A tryptophan on a loop, with leucines and a proline nearby, is the landmark of this site on a Nudix hydrolase domain-containing protein from Streptomyces. The binder is a 94-residue minibinder that meets the site with a helix and adjoining strands. Every structure and binding effect described here is a computational prediction, not a measurement.

Target sequence, possibly one domain of the protein: MDDVYVPWPRFDRRVFHLLLDEQQRLLLCGACCRGWTVPQVRLDSGADYLGQATRFLQERFGLRDPRFSALYGLHQSRSDATWESDHPTPSRVFIVHITDEQAENARNAGHSHALWPVPQLRRRRREVFPEGVALLTAGYTEGWLPDGPIELS

Starting binder: MRIRTFWRDDNLVKEVGDYRIVASLSDDGRTVTARVTDANGREIFTARARIERNGNGRRIKGPISFEAAPDISEEDFSLLMLKSLFAIDRYLDR

Predicted starting complex, target first:
């Protein structure tokens, strides 16, 4: 069967920021109908993950030199944007260390912002999106996961 | 991708697409191991977590070791690392 152009939904590639302060509290951004998420930016085609992550943090939170600690890949559903390929285009998760002052400023920047310590994050993990944010945060802070950047392809 | 999770003979089983992850406790009770096999039954990925008792529960102590077959892609490594971590966490939450 010949290929037929269909307007497929594009794969939604994002960078997610796990902003952790010195007390190991995670910055969350609330949505009234969907619970809680983390700061995120959608990537343009061909965009550099780290450059976009850095620019977003500076623009949104005034963080000039964010201290990135670890990079984790998240698998996404297959993109249907290519007719002959089913390779996924993954999102990325950065762990970013911020000071307690930076965390407090970020919390006060919006009515829907909160700082949750890890035990609260684990108890209420079904309210936090995307899936796995709570467990990745707990695994990182408790030392279960590899330290340092994980090579992504 | 289909994901199923269930218990069998005190082991946690997690099926992720064509992969099967089995989390089990060592005989000495100090390690939970998640072993991953592919559709052909080949063991391709293993995660080992030392654990300790902490009050009423069990918690991971120290870094989890990950071991993968040399031909596994980086994409599959990331997937299996995450899903094995979920399996171990679910095992300890029993």
């Amino acid at each position: 069967m010949d290929d037929v152009y269909v307007p497929w939904p594009r794969f939604d590639r994002r960078v997610f920021h796990l902003l952790l302060d010195e007390q190991q509290r995670l910055l969350l951004c609330g949505a009234c109908c969907r619970g809680w998420t983390v700061p995120q930016v959608r990537l343009d085609s061909g965009a550099d993950y780290l450059g976009q992550a850095t620019r977003f943090l500076q623009e949104r939170f005034g963080l000039r030199d964010p201290r990135f600690s670890a990079l984790y890949g998240l698998h996404q559903s297959r993109s249907d944007a290519t007719w002959e390929s089913d390779h996924p285009t993954p999102s990325r998760v950065f762990i970013v260390h911020i000071t307690d002052e930076q965390a407090e400023n970020a919390r006060n920047a919006g009515h829907s912002h909160a700082l949750w310590p890890v035990p609260q994050l684990r108890r209420r993990r079904r309210e936090v999106f995307p899936e796995g944010v709570a467990l990745l945060t707990a695994g990182y802070t408790e030392g279960w996961l590899p330290d340092g950047p994980i090579e992504l392809s | 991708m289909r994901i199923r999770t269930f218990w069998r003979d005190d082991n946690l089983v997690k099926e992720v697409g064509d992969y099967r992850i089995v989390a089990s406790l060592s005989d000495d009770g100090r390690t939970v191991t998640a072993r991953v096999t592919d559709a052909n039954g080949r063991e391709i990925f293993t995660a080992r977590a030392r654990i300790e008792r902490n009050g009423n529960g069990r918690r991971i102590k120290g870094p989890i070791s990950f071991e993968a077959a040399p031909d596994i892609s980086e994409e599959d490594f990331s997937l299996l690392m995450l899903k094995s971590l979920f399996a171990i966490d679910r095992y300890l939450d029993r």

Each variant is made from the reference, meaning the best design so far. Residues belong to the binder unless marked as the target's.

The first variant has tryptophan in place of Leu85, a helix residue resting against target Leu135, Trp144 and Leu145. When this is modelled, the complex is destabilized. No reliable pose emerges, probably because the indole is too bulky for the space that leucine fills.

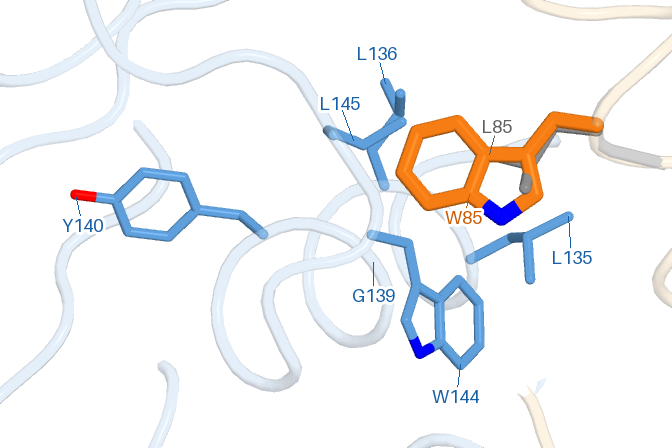
Tryptophan (orange) in place of Leu85 (gray), laid onto the earlier pose by target Leu135, Trp144 and Leu145 (blue). The close-ups each come from a single predicted structure, whose polar contacts are dashed; a bond that most other predictions lack is treated as absent in the text.

Next come alanine in place of both Val32 and Glu74, and asparagine in place of Ser78. Val32, on a strand, has no lasting target contact; on the helix, Glu74 grazes the target's C-terminal residues and Ser78 grazes target Gly73. Predicted binding remains comparable, and the reference stands. Asn78 only brushes target Tyr72 and Gly73. The pose shifts, bringing Arg59 against target Arg122 but costing Ile64 its backbone hydrogen bond to target Trp144, so gains and losses may cancel.

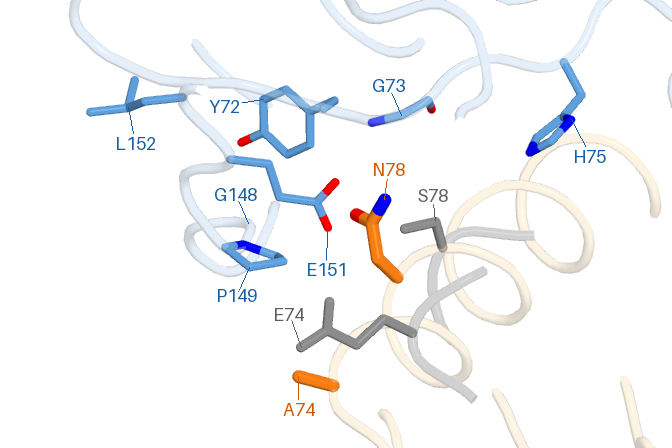
Asparagine in place of Ser78 and alanine in place of Glu74, with target Tyr72, Gly73 and Leu152.

Another variant puts methionine in place of Pro63, leucine in place of Glu74 and serine in place of Asp76. The loop proline skims target Gly143 and Trp144, Glu74 skims the target's tail, and Asp76 has no steady partner. Together they leave a weaker predicted binder, with no dependable pose. Losing proline may loosen the loop that carries Ile64.

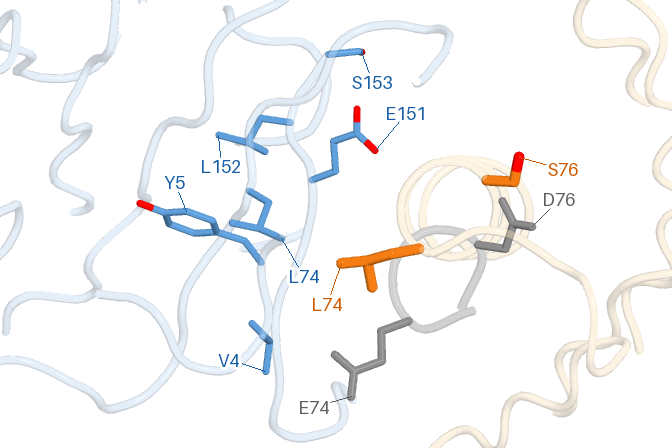
Leucine in place of Glu74 and serine in place of Asp76, with target Glu151, Leu152 and Ser153.

The helix then takes arginine in place of Ser78, glutamine in place of Leu79 and isoleucine in place of Leu85. Ser78 and Leu79 lightly touch target Gly73 and His75 respectively, while Leu85 sits in the patch around target Trp144. Predicted affinity falls, and the binder cannot be placed with confidence. Beta-branched isoleucine may fit the patch poorly, though either other mutation could be responsible.

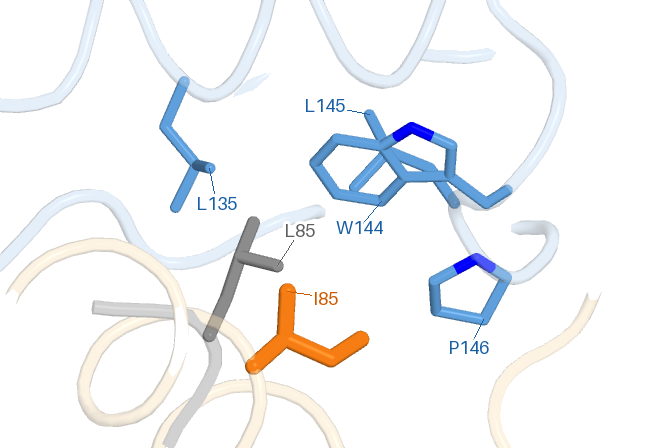
Isoleucine in place of Leu85, with target Leu135, Trp144 and Leu145.

Glutamine in place of Met81 changes a helix residue in faint contact with target Tyr72 and Pro146. Modelled engagement persists essentially unchanged, and the mutation is not kept. Gln81 holds no contact, while the shifted pose pairs Arg59 with target Glu142. The methionine seems to contribute little at this stage.

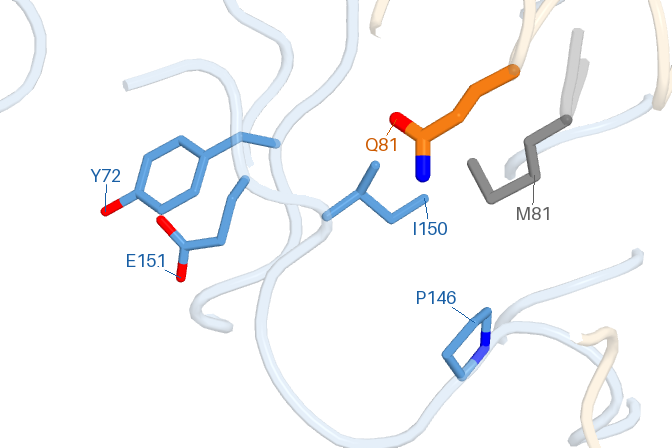
Glutamine in place of Met81, with target Tyr72 and Pro146.

Proline in place of Asp27, in a loop, and serine in place of Thr31, on a strand, accompany glutamine in place of Ser78. Only Ser78 reaches the target, just meeting its Gly73. Swapped in, the set greatly boosts predicted binding and becomes the reference. Gln78 lies against target Gly73 and hydrogen-bonds to its backbone, and the pose adjusts so that Phe86 meets target Glu131. Glutamine's longer reach is a plausible cause, though it is not tested alone.

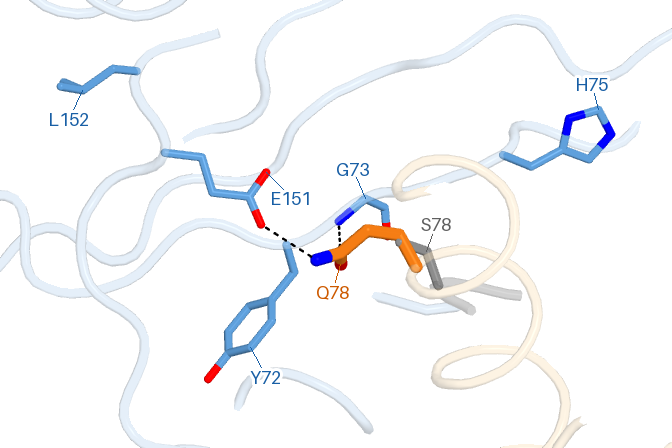
Glutamine in place of Ser78, with target Tyr72 and Gly73.

The next variant has threonine in place of Val36, aspartate in place of Gly57 and glutamate in place of Lys83. The first two are strand positions without stable contacts; Lys83, on the helix, brushes target His75. The modelled complex is stabilized, and all three mutations carry forward. Glu83 still only brushes the histidine, and the shifted pose loses Glu75's salt bridge to target Arg92 and Phe86's contact with target Glu131. The contacts do not explain the gain.

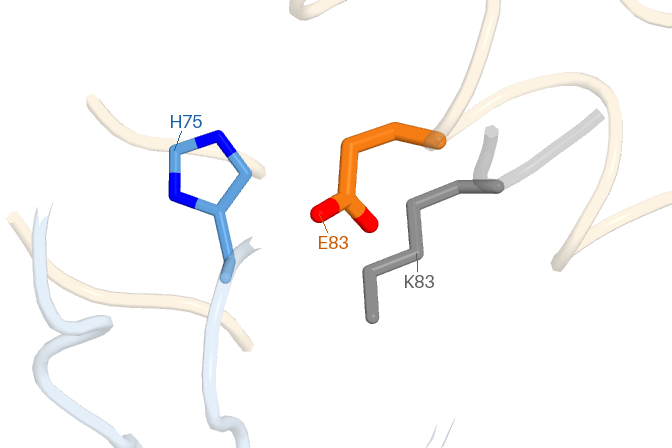
Glutamate in place of Lys83, with target His75.

The N-terminus receives valine in place of both Met1 and Ile3, and leucine in place of Thr5. Met1 rests on target Pro88, while Ile3 and Thr5 graze target Ser77 and Asp80. Predicted binding deteriorates sharply. The binder moves, Val1 settles on target Trp83, Val3 skims it, and Leu5 finds no partner. Losing methionine's reach or threonine's polarity may be to blame.

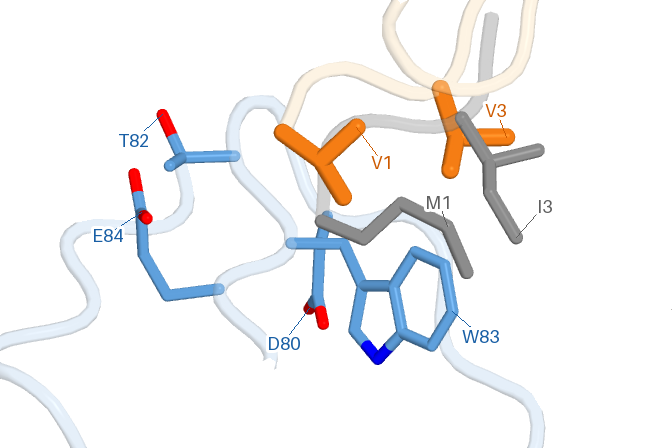
Valine in place of Met1 and Ile3, with the old binder laid onto the new pose near target Trp83.

Glutamate in place of both Pro63 and Ile72 comes with threonine in place of Leu79. Pro63 skims target Gly143 and Trp144, loop residue Ile72 has no regular contact, and Leu79 now leans on target His75. The result is a much weaker predicted binder with no settled pose. Trading nonpolar residues for polar ones may disturb both the loops and the helix's packing.

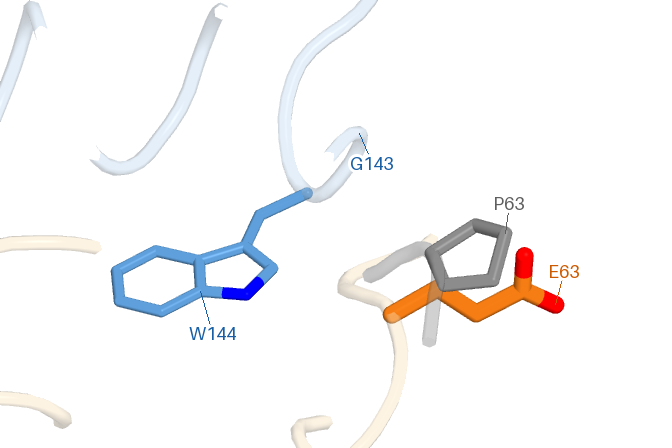
Glutamate in place of Pro63, laid onto the earlier pose by target Gly143 and Trp144.

Glutamine in place of Arg59 alters a strand residue with no persistent target contact in this reference. Computed affinity falls steeply. Gln59 grazes target Arg122, and the pose slips: Ile64 loses its backbone bond, while Leu82 and Leu85 part from target Leu136 and Leu145. Arginine apparently supports the pose indirectly, though the contacts do not show how.

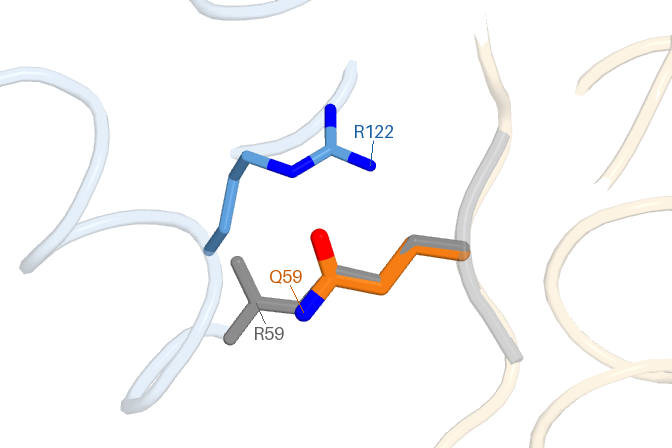
Glutamine in place of Arg59, with the old binder laid onto the new pose by target Arg122.

A helix variant combines arginine in place of Leu82, asparagine in place of Arg90 and glutamine in place of Asp93. Leu82 presses on target Leu136, Arg90 has no firm partner, and Asp93 forms a salt bridge with target Arg125. Predicted engagement wanes severely, leaving no trustworthy pose. A charge in the hydrophobic patch is the likeliest cause, perhaps compounded by removing the acid.

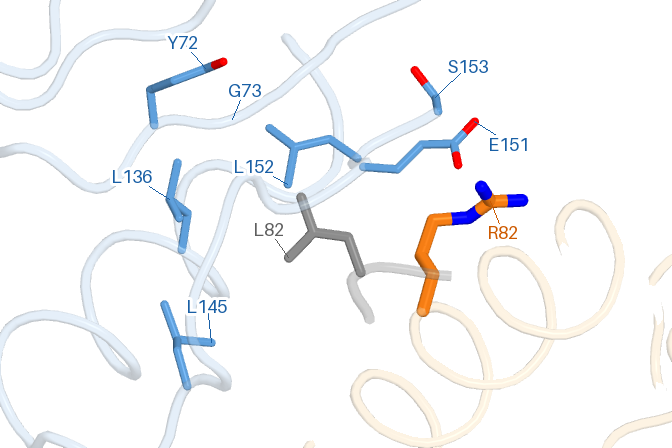
Arginine in place of Leu82, with target Leu136 and Leu145.

Valine in place of Thr5 exchanges a hydroxyl for a methyl where the first strand grazes target Asp80. The swap impairs predicted binding. Val5 keeps no contact, which suggests that a polar group suits this spot beside an acid.

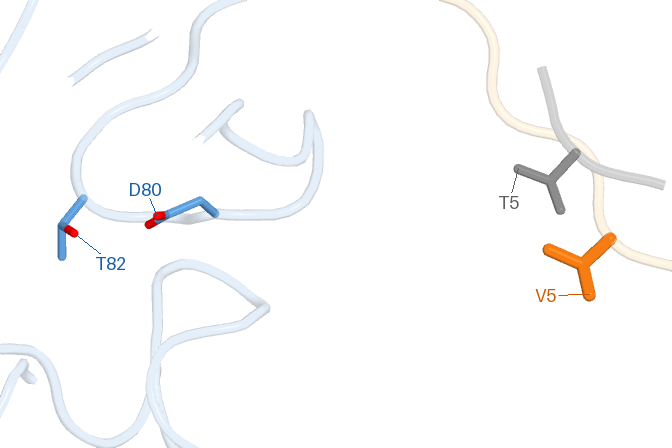
Valine in place of Thr5, with target Asp80 and Thr82.

Tyrosine in place of Phe6 and aspartate in place of Asn56, both off the interface, join glutamate in place of Asp89, a helix residue that pairs with target Arg125 and rests on target Leu135. The modelled complex is strongly destabilized. Glu89 keeps the leucine contact but loses the salt bridge despite its unchanged charge. That may contribute, but the other mutations could matter as much.

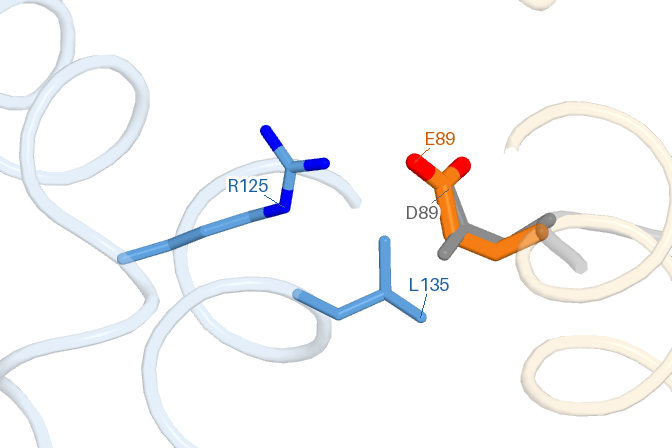
Glutamate in place of Asp89, with target Arg125 and Leu135.

Leucine in place of Gln78 replaces the side chain hydrogen-bonded to the backbone of target Gly73. Predicted binding improves, making this the reference. Leu78 nestles against target Tyr72 and Arg92. Glu83 gains a hydrogen bond to target His75 and Phe86 returns to target Glu131, although Asp93 loses its salt bridge. Nonpolar packing appears to be worth more here than glutamine's hydrogen bond.

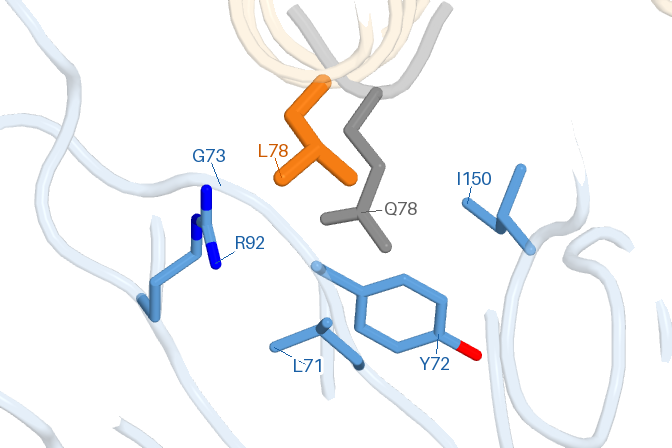
Leucine in place of Gln78, with target Tyr72, Gly73 and Arg92.

Valine in place of both Ile3 and Ile64 is tried with tyrosine in place of Phe86. Ile3 skims target His75, Ser79 and Trp83, Ile64 holds target Trp144, and Phe86 covers target Glu131, Gly132 and Leu135. These leave a far weaker predicted binder. Val3 loses its contacts, Val64 keeps its own, and Tyr86 adds a hydrogen bond to the backbone of target Gly132. However, Leu82 and Leu85 come off target Leu136 and Leu135, so accommodating the hydroxyl may cost central packing.

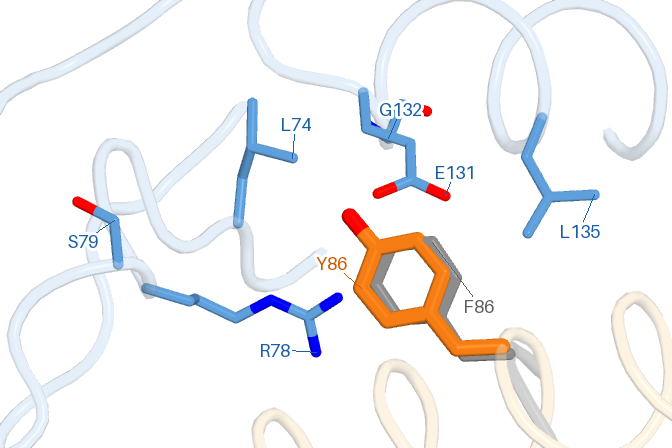
Tyrosine in place of Phe86, with target Glu131, Gly132 and Leu135.

Lysine in place of Arg2 changes a loop residue lacking any steady contact. Predicted affinity stays level, and arginine is retained. Lys2 only flicks past target Thr82 and Trp83, consistent with a peripheral swap that preserves charge.

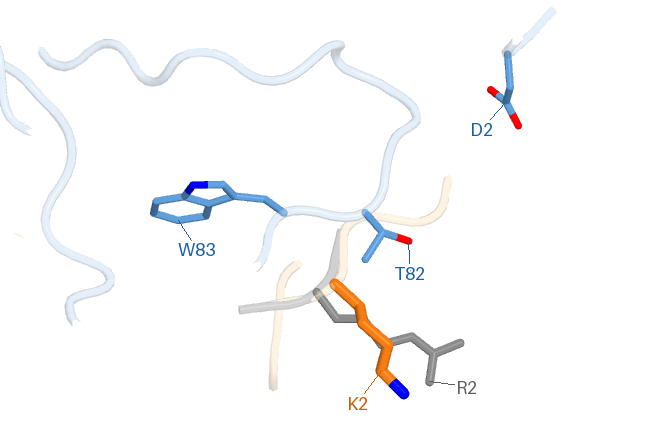
Lysine in place of Arg2, with target Thr82 and Trp83.

Another variant has asparagine in place of Lys14, tyrosine in place of Leu79 and glutamine in place of Asp89. Strand residue Lys14 grazes target Ser79, Leu79 grazes target His75 and Pro90, and Asp89 pairs with target Arg125. Computed engagement persists about unchanged, so the reference stays. In a shifted pose, Tyr79 spreads over target Gly73, Leu74, His75 and Pro90 and hydrogen-bonds to target Ser91 and Arg92. These gains may offset the loss of the salt bridge at position 89 and of Glu83's hydrogen bond.

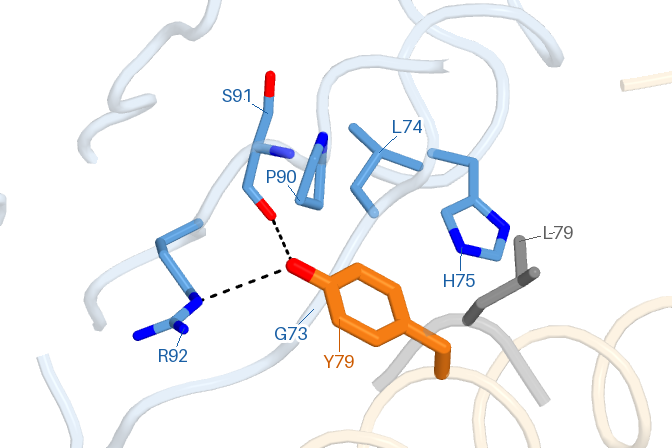
Tyrosine in place of Leu79, with target His75, Pro90, Ser91 and Arg92.

Aspartate in place of Lys14, leucine in place of Ile60 and phenylalanine in place of Asp89 alter residues that meet target Ser79, Trp144 and Arg125 respectively. The set badly impairs predicted binding, and no convincing pose remains. Removing the salt bridge while reshaping the strand's contact with the tryptophan may be too much at once.

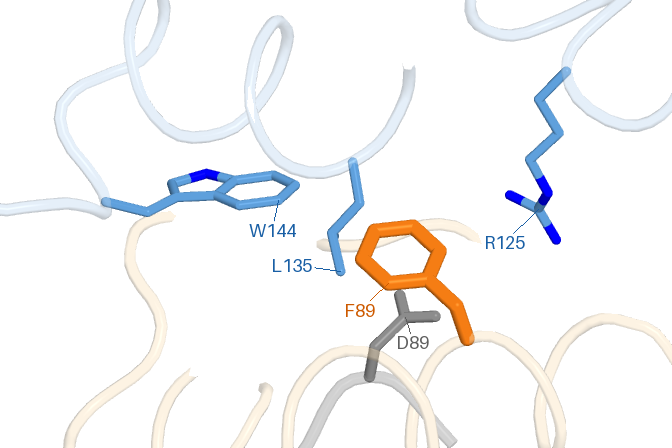
Phenylalanine in place of Asp89, with target Arg125, Leu135 and Trp144.

The best design carries Pro27, Ser31, Thr36, Asp57, Leu78 and Glu83. It has a confidently modelled interface and is predicted to bind far better than the start.

Final binder: MRIRTFWRDDNLVKEVGDYRIVASLSPDGRSVTARTTDANGREIFTARARIERNGNDRRIKGPISFEAAPDISEEDFLLLMLESLFAIDRYLDR

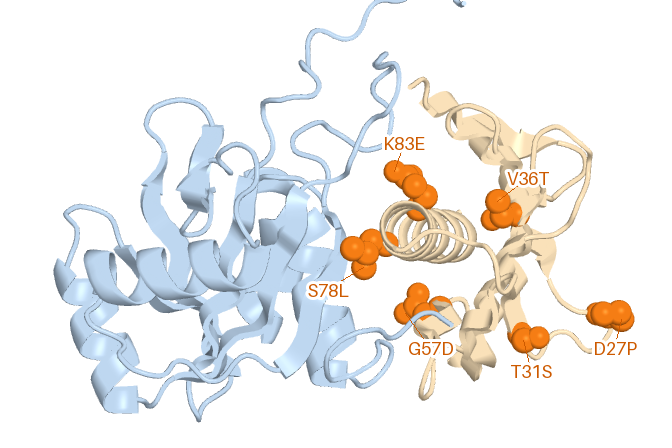
The final complex, with the target pale blue, the binder pale orange and the mutated side chains as orange spheres.

The predictions favor a closely fitted hydrophobic centre. Ile60, Ile64 and Phe66 hold the target's loop from Trp144 to Pro146, aided by Ile64's backbone hydrogen bond, while Leu82, Leu85 and Phe86 cover the patch around target Leu135 and Leu136. Position 78 does best with leucine against target Tyr72 and Arg92. Acids line the rim, with Glu75, Glu83 and Asp89 facing target Arg92, His75 and Arg125. The predictions also favor keeping Arg59 and Thr5 despite their scant contacts. They argue against extra bulk at position 85 and, less certainly because the mutations come in groups, against a charge at 82, a hydroxyl at 86 or the loss of Pro63.